The starting design is a 66-residue minibinder that lays its N-terminal loop and first helix along an ASCH domain-containing protein from the Terrabacteria group, with its other two helices touching nearby.

Target sequence: MNINVENYWKKFIKENKLNEKIIYTEHFYFGNTEEMANDLGKLVLNGTKKATSSLLKQYEIENENIPKVDQYSIVTDFKGNPKCIIKTTNVRFIKYKDMTFDICKLEGEDDNLESWKNKHYTFFKRIADENNFVFNEDLVIVFEEFKLVYK

Starting design: FGFRLPASERKVPDMPAEQVKDPSLRRELESLQAEIEQMRQAGEGYPIEARRSLLQRARAFLAALQ

Folding the sequences together gives this model.
Amino acid sequence: MNINVENYWKKFIKENKLNEKIIYTEHFYFGNTEEMANDLGKLVLNGTKKATSSLLKQYEIENENIPKVDQYSIVTDFKGNPKCIIKTTNVRFIKYKDMTFDICKLEGEDDNLESWKNKHYTFFKRIADENNFVFNEDLVIVFEEFKLVYK
Amino acid sequence: FGFRLPASERKVPDMPAEQVKDPSLRRELESLQAEIEQMRQAGEGYPIEARRSLLQRARAFLAALQ
Repeated sequence: MNINVENYWKKFIKENKLNEKIIYTEHFYFGNTEEMANDLGKLVLNGTKKATSSLLKQYEIENENIPKVDQYSIVTDFKGNPKCIIKTTNVRFIKYKDMTFDICKLEGEDDNLESWKNKHYTFFKRIADENNFVFNEDLVIVFEEFKLVYK
Repeated sequence: FGFRLPASERKVPDMPAEQVKDPSLRRELESLQAEIEQMRQAGEGYPIEARRSLLQRARAFLAALQ
């Protein structure tokens, strides 16, 4: 349990006069380095980042549930300090090779599809190596769209 | 870049020791928490083979709790 995240959630509930039975599903940071986590979190805070891409295979390996529409998540910095709350608005399954800029631009991280593919190849290849599977372009992305609901 | 951190990296660091009743599993929790913190601080300098092994240990730990 991250007590700072728990207190942040309670503050959100109280300040917005929401039903106290509403829960958040997870807290997390984006990316895999301190710089990425803090930079990508700032993009959420400024309204630029409205989506995120993950490998379905990793959810399967971790035995984790994929995100569902209407779930709340708390975005932290790399050190676990809460920065904002997001609510999932859409979840799509898209093969890496089928990604288009009209879709991936919602992540707010890249100016064109080639940039997105290069950065995500590097990121997903690392994940595949860490988990003993082969990255290929047919792997399915879980594309999660969300809206900022508290900062 | 998205993935909500692997359960092994997300759940294990924040797990309270009192949540783990078995003493041997509690000791493994403490070991995992220390090594995951070291991995996070090292970043890309943490060897991929060691990261792979650590993730497998963390997954086995979470499975043993279920």

The binder's Phe1 rests among the target's Met36, Leu40 and Phe123, and its first and third helices meet acidic target residues, including Glu26, Glu62, Glu64 and Glu130. All structures and binding effects here are computational predictions, not measurements. Each candidate mutates the current lead, initially this design.

Do L5F and R59Y reduce affinity? Yes, predicted affinity falls sharply. The binder's loop residue Leu5 lay against target Tyr29, while Arg59, in the third helix, paired with target Glu62 and hydrogen-bonded to Asn131. The candidate has no reliable placement; added bulk or lost charge could be responsible.

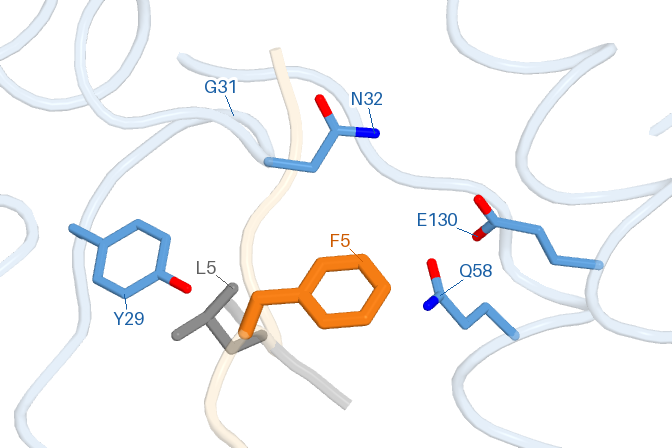
L5F near target Tyr29, Gly31 and Asn32, with the old side chain gray, the new one orange and target residues blue. In every panel, a dashed line is a polar contact in that particular model; a bond that most other predictions lack is treated as absent in the text.

Do D14Y, I48K and R59E improve on the current lead? No, modelled binding is far weaker. In the binder, first-helix Asp14 hydrogen-bonded to target His27, and third-helix Ile48 touched target Asp129 and Glu130. Glu59 might repel target Glu62, but no dependable pose emerges to separate the three effects.

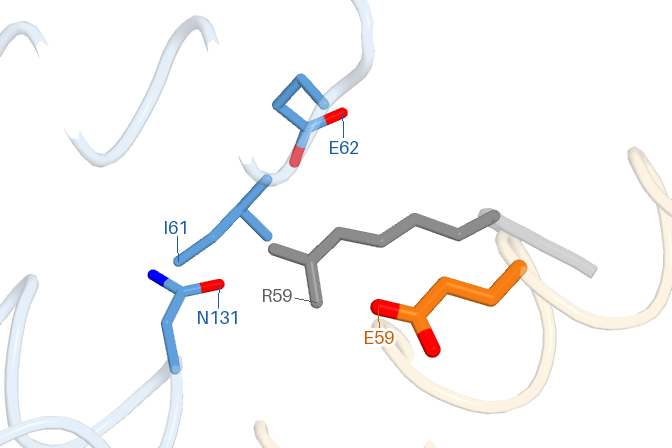
R59E, laid onto the earlier design's pose, near target Ile61, Glu62 and Asn131.

Should R10H be avoided? Yes, predicted binding drops. From the binder's first helix, Arg10 formed salt bridges with target Glu26 and Glu64. Shorter, mostly neutral histidine probably cannot replace them, though its placement is uncertain.

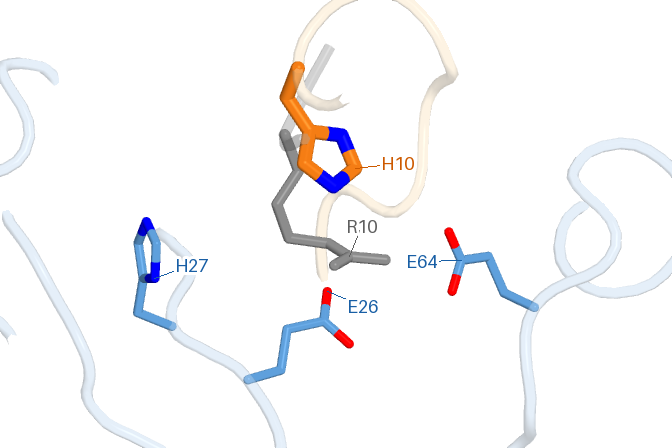
R10H near target Glu26, His27 and Glu64.

What is the verdict on F1Y? No real change is predicted. The binder's Tyr1 keeps most of the ring contacts and a backbone hydrogen bond to target Glu109, but loses touch with Leu40, Thr52 and Glu107. The site appears to tolerate the hydroxyl, and the lead keeps Phe1.

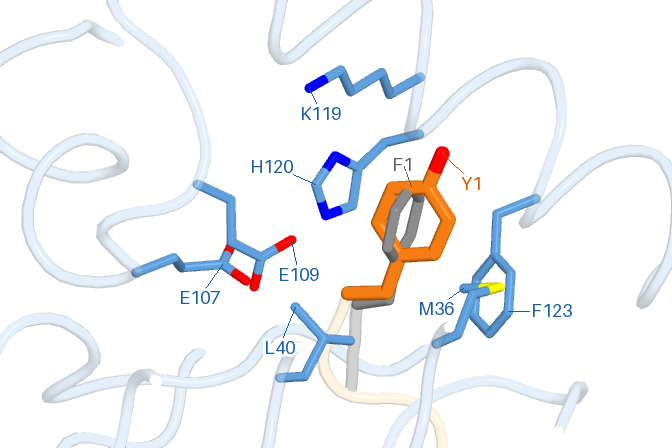
F1Y near target Met36, Leu40, Glu109 and Phe123.

Does D14R lower affinity? Yes, it is computed to decline. The binder trades a short acid, hydrogen-bonded to target His27, for a long cation. Losing that bond may matter, but the model cannot place this candidate with confidence.

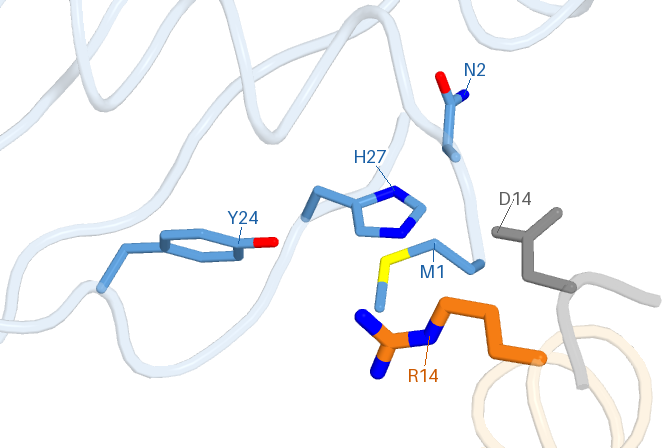
D14R near target Met1, Asn2 and His27.

Does F1N bind better than the current lead? Yes, binding is predicted to improve, and the mutation is carried forward. The binder's Asn1 gives up the ring contacts, keeping only its backbone bond to target Glu109. Nearby, binder Phe3 gains a backbone bond to target Gly31, and Ser8 a side-chain bond to target Glu62. A smaller terminal residue may let the loop settle differently.

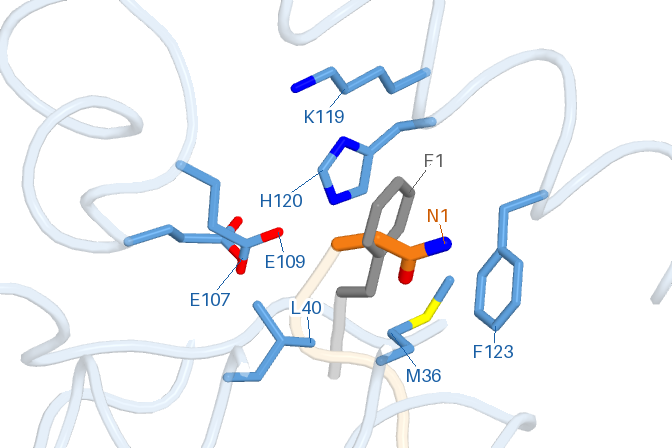
F1N near target Met36, Leu40, Glu109 and Phe123.

Should R4K, P13M and E44D be avoided? No, together they raise predicted binding and enter the lead. In the binder's loop, Lys4 does what Arg4 did in the preceding lead, pairing with target Glu26 and Glu144, touching Phe28 and hydrogen-bonding to Tyr59. Binder position 13 has no consistent partner, and position 44 still only grazes target Arg126. Binder Phe3 gains contact with target Gly31 and Asn32, but nothing singles out one mutation.

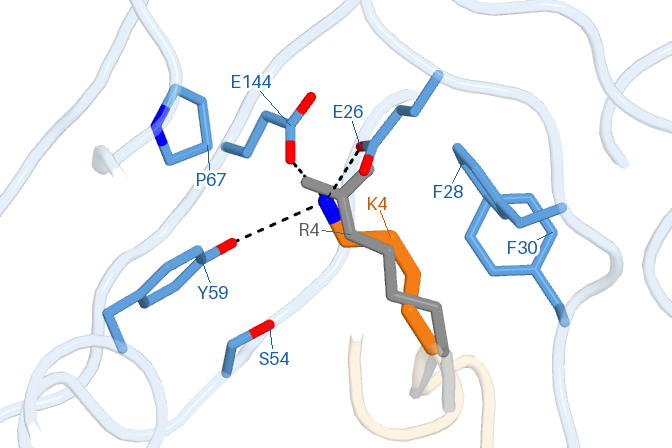
R4K near target Glu26, Phe28, Tyr59 and Glu144.

How do G2Q and R51K fare? Unfavorably, with weaker computed binding. The binder's Gln2 touches target Phe30 and Thr52 but loses glycine's backbone bonds to Thr52 and Glu109. In the third helix, Lys51 preserves the salt bridge to target Glu130. That makes a side chain crowding position 2 the likelier cause, though it is not tested alone.

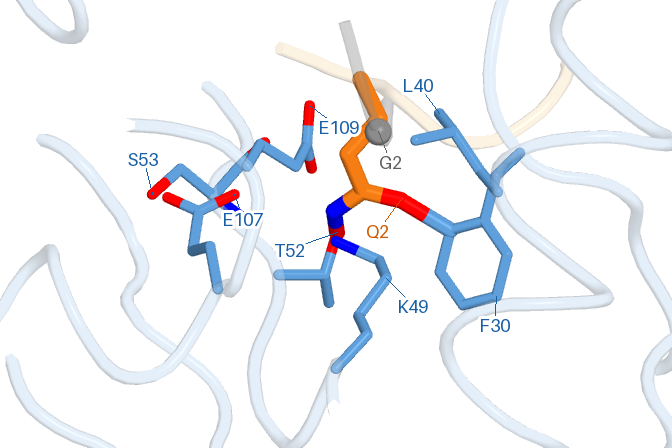
G2Q near target Phe30, Thr52 and Glu109.

Do K4H and S8K cost affinity? Yes, the predicted loss is large. The binder's His4 leaves the target's Glu26 and Glu144 for Phe123 and Ile127, and neighboring Phe3 loses its hold on target Gly31. In the first helix, Lys8 gains a salt bridge to target Glu64, apparently too little to offset a rearranged loop.

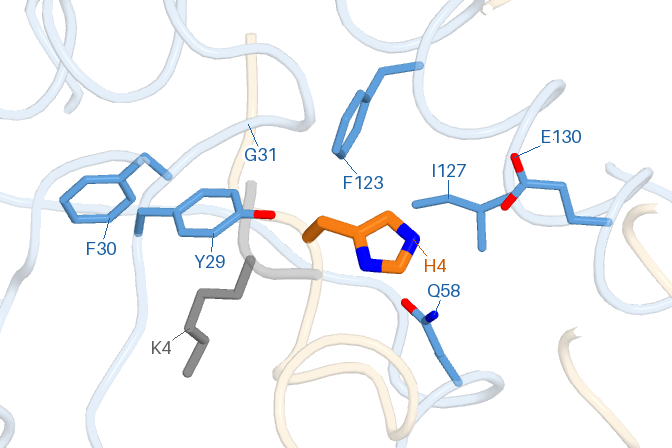
K4H near target Gly31, Phe123 and Ile127.

Is the candidate with D14Q and R52Y an improvement? No, modelled binding falls steeply. In the current lead, Asp14 hydrogen-bonds to target Met1, Asn2 and His27; Gln14 reaches only His27. In the binder's third helix, Tyr52 still touches target Glu130 and Asn132 but lacks arginine's hydrogen bonds to Asn132 and the Asp129 backbone. Either loss could contribute.

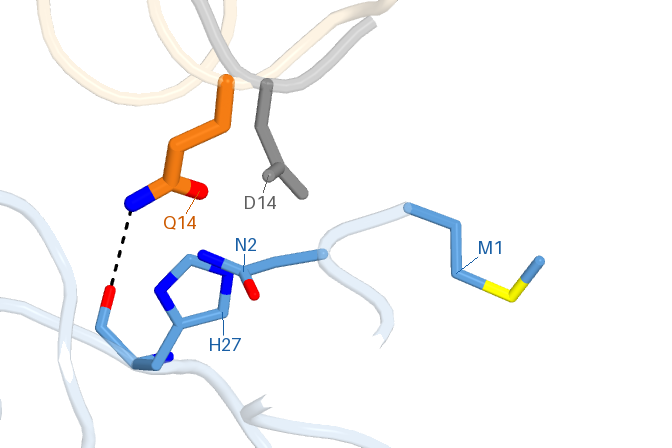
D14Q near target Met1, Asn2 and His27.

Should D14H and D44L be avoided? Not necessarily: the pair is predicted to be neutral, and the lead stands. The binder's His14 rests against target His27 without aspartate's hydrogen bonds, while loop residue Leu44 only brushes the target. Binder Pro16 now touches target Met1, and Arg10 regains target Glu64, perhaps compensating. Those Asp14 bonds are evidently not indispensable here.

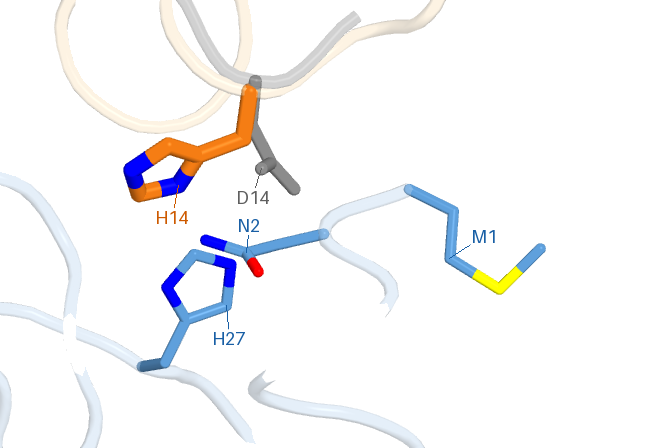
D14H near target Met1, Asn2 and His27.

What is the verdict on F3E and A58S? Favorable: predicted binding strengthens, and both are kept. The binder's Glu3 retains the backbone bond to target Gly31 and the contacts with Asn32 and Phe123, and adds a salt bridge to Arg126. Binder position 58, in the third helix, has no lasting contact before or after. The new charge pair plausibly explains the gain, even as Lys4 loses target Glu144, but it is not isolated.

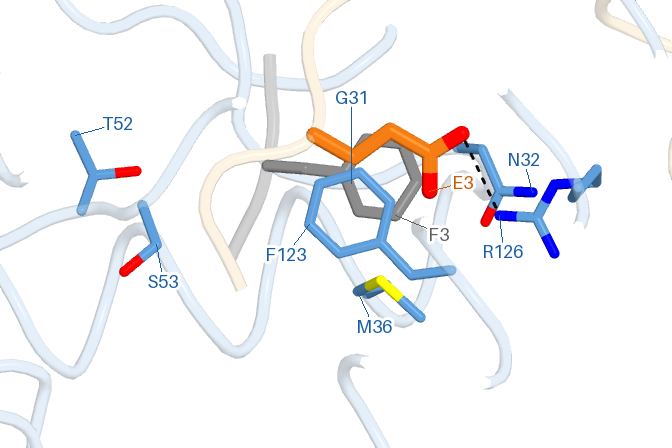
F3E near target Gly31, Asn32, Phe123 and Arg126.

Do K4W, R40Q and R59E reduce affinity? Yes, by a wide computed margin. The binder loses three cations: Lys4, paired with target Glu26; Arg59, paired with target Glu62; and second-helix Arg40, hydrogen-bonded to target Tyr29 and the Phe78 backbone. That likely suits this acidic surface poorly, although there is no trustworthy pose to inspect.

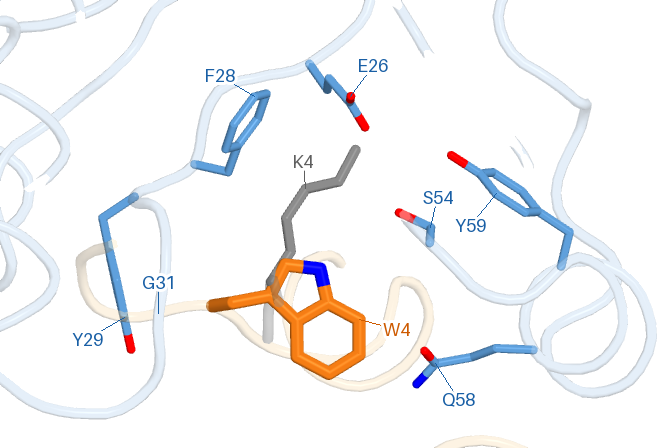
K4W, laid onto the earlier design's pose, near target Glu26, Phe28 and Tyr59.

Do A7I and R51G outperform the current lead? No, predicted binding is much weaker. In the binder's first helix, Ile7 touches target Tyr59, Glu62 and Glu64 but loses alanine's backbone bond to Glu62. Gly51 gives up the salt bridge to target Glu130 and may loosen its helix. The binder's Glu3 also parts from target Arg126, so the cause may be spread out.

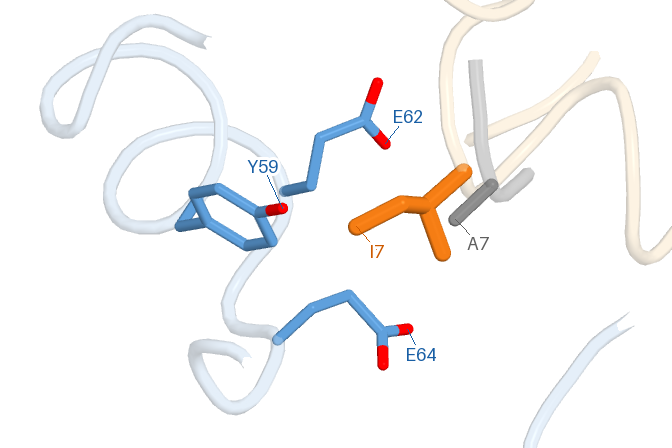
A7I near target Tyr59, Glu62 and Glu64.

Should N1S, M15I and R40K be avoided? Not necessarily; computed binding holds steady, and the lead is unchanged. The binder's Ser1 keeps the backbone bond to target Glu109, though not the contacts Asn1 now makes with Met36 and Phe123. Binder loop position 15 stays peripheral. Lys40 still bonds to the target's Phe78 backbone and touches Tyr29, suggesting that either long cation can serve.

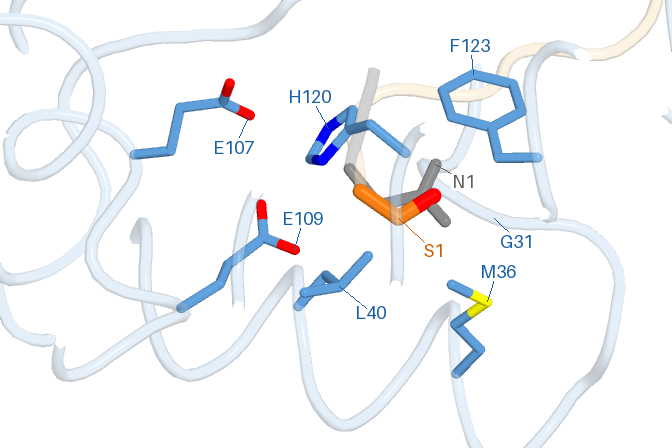
N1S near target Met36, Glu109 and Phe123.

Where do R10Y and D14F leave binding? Far weaker, by prediction. The binder's Tyr10 exchanges salt bridges to target Glu26 and Glu64 for contacts with His27, Phe28 and Tyr29. Phe14 leaves target Met1 and His27 for Tyr29, Lys79 and Gly80, and binder Glu3 loses target Arg126. The new aromatic contacts seem a poor substitute for the polar ones.

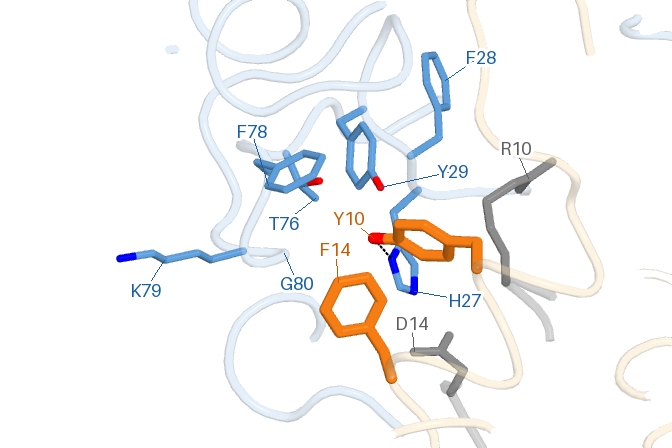
R10Y and D14F near target His27, Phe28, Tyr29 and Lys79.

Do K4M, A7P and R52E lower affinity? Yes, predicted affinity drops heavily. In the binder, Met4 cannot form a salt bridge with target Glu26, Pro7 lacks a backbone NH to offer target Glu62, and Glu52 puts negative charge near target Asp129 and Glu130. These remain suspicions, since the candidate's position is unresolved.

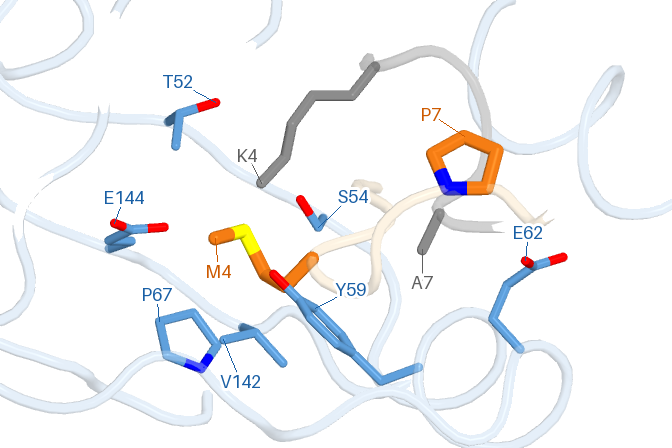
K4M and A7P, laid onto the earlier design's pose, near target Tyr59, Glu62 and Glu144.

The best design carries F1N, F3E, R4K, P13M, E44D and A58S. It is predicted to bind far better than the start, with a confidently modelled interface.

Final design: NGEKLPASERKVMDMPAEQVKDPSLRRELESLQAEIEQMRQAGDGYPIEARRSLLQRSRAFLAALQ

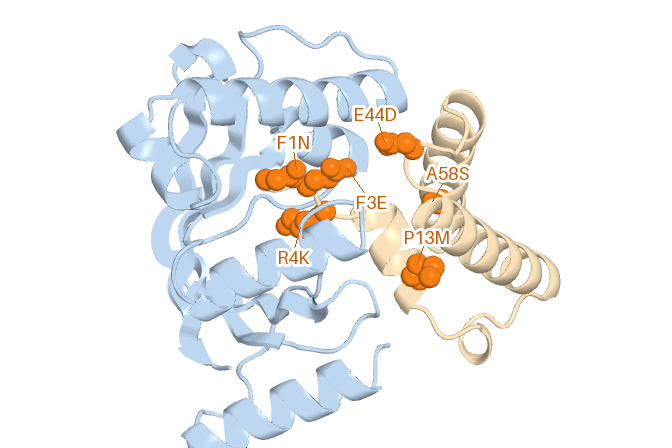
The final complex, with the target pale blue, the binder pale orange and side chains that differ from the start as orange spheres.

The predictions favor a binder whose N-terminal loop bonds to the target through its backbone: a small polar residue at position 1, glycine at 2, and glutamate at 3, within reach of target Arg126. They favor positive charge at binder positions 4 and 10, facing target Glu26 and Glu64, and at 51, 52 and 59, facing Asp129, Glu130 and Glu62. Small residues at binder positions 7 and 8 hydrogen-bond to target Glu62, and arginine or lysine at 40 meets target Phe78. Aspartate suits binder position 14 beside target His27, with histidine tolerated in one combination.

The predictions disfavor histidine at binder position 10 and arginine at 14. They also argue against added bulk at 2, 5 or 7 and against neutral or acidic replacements for the cations facing the target's acids, though most of that evidence comes from mutations made together.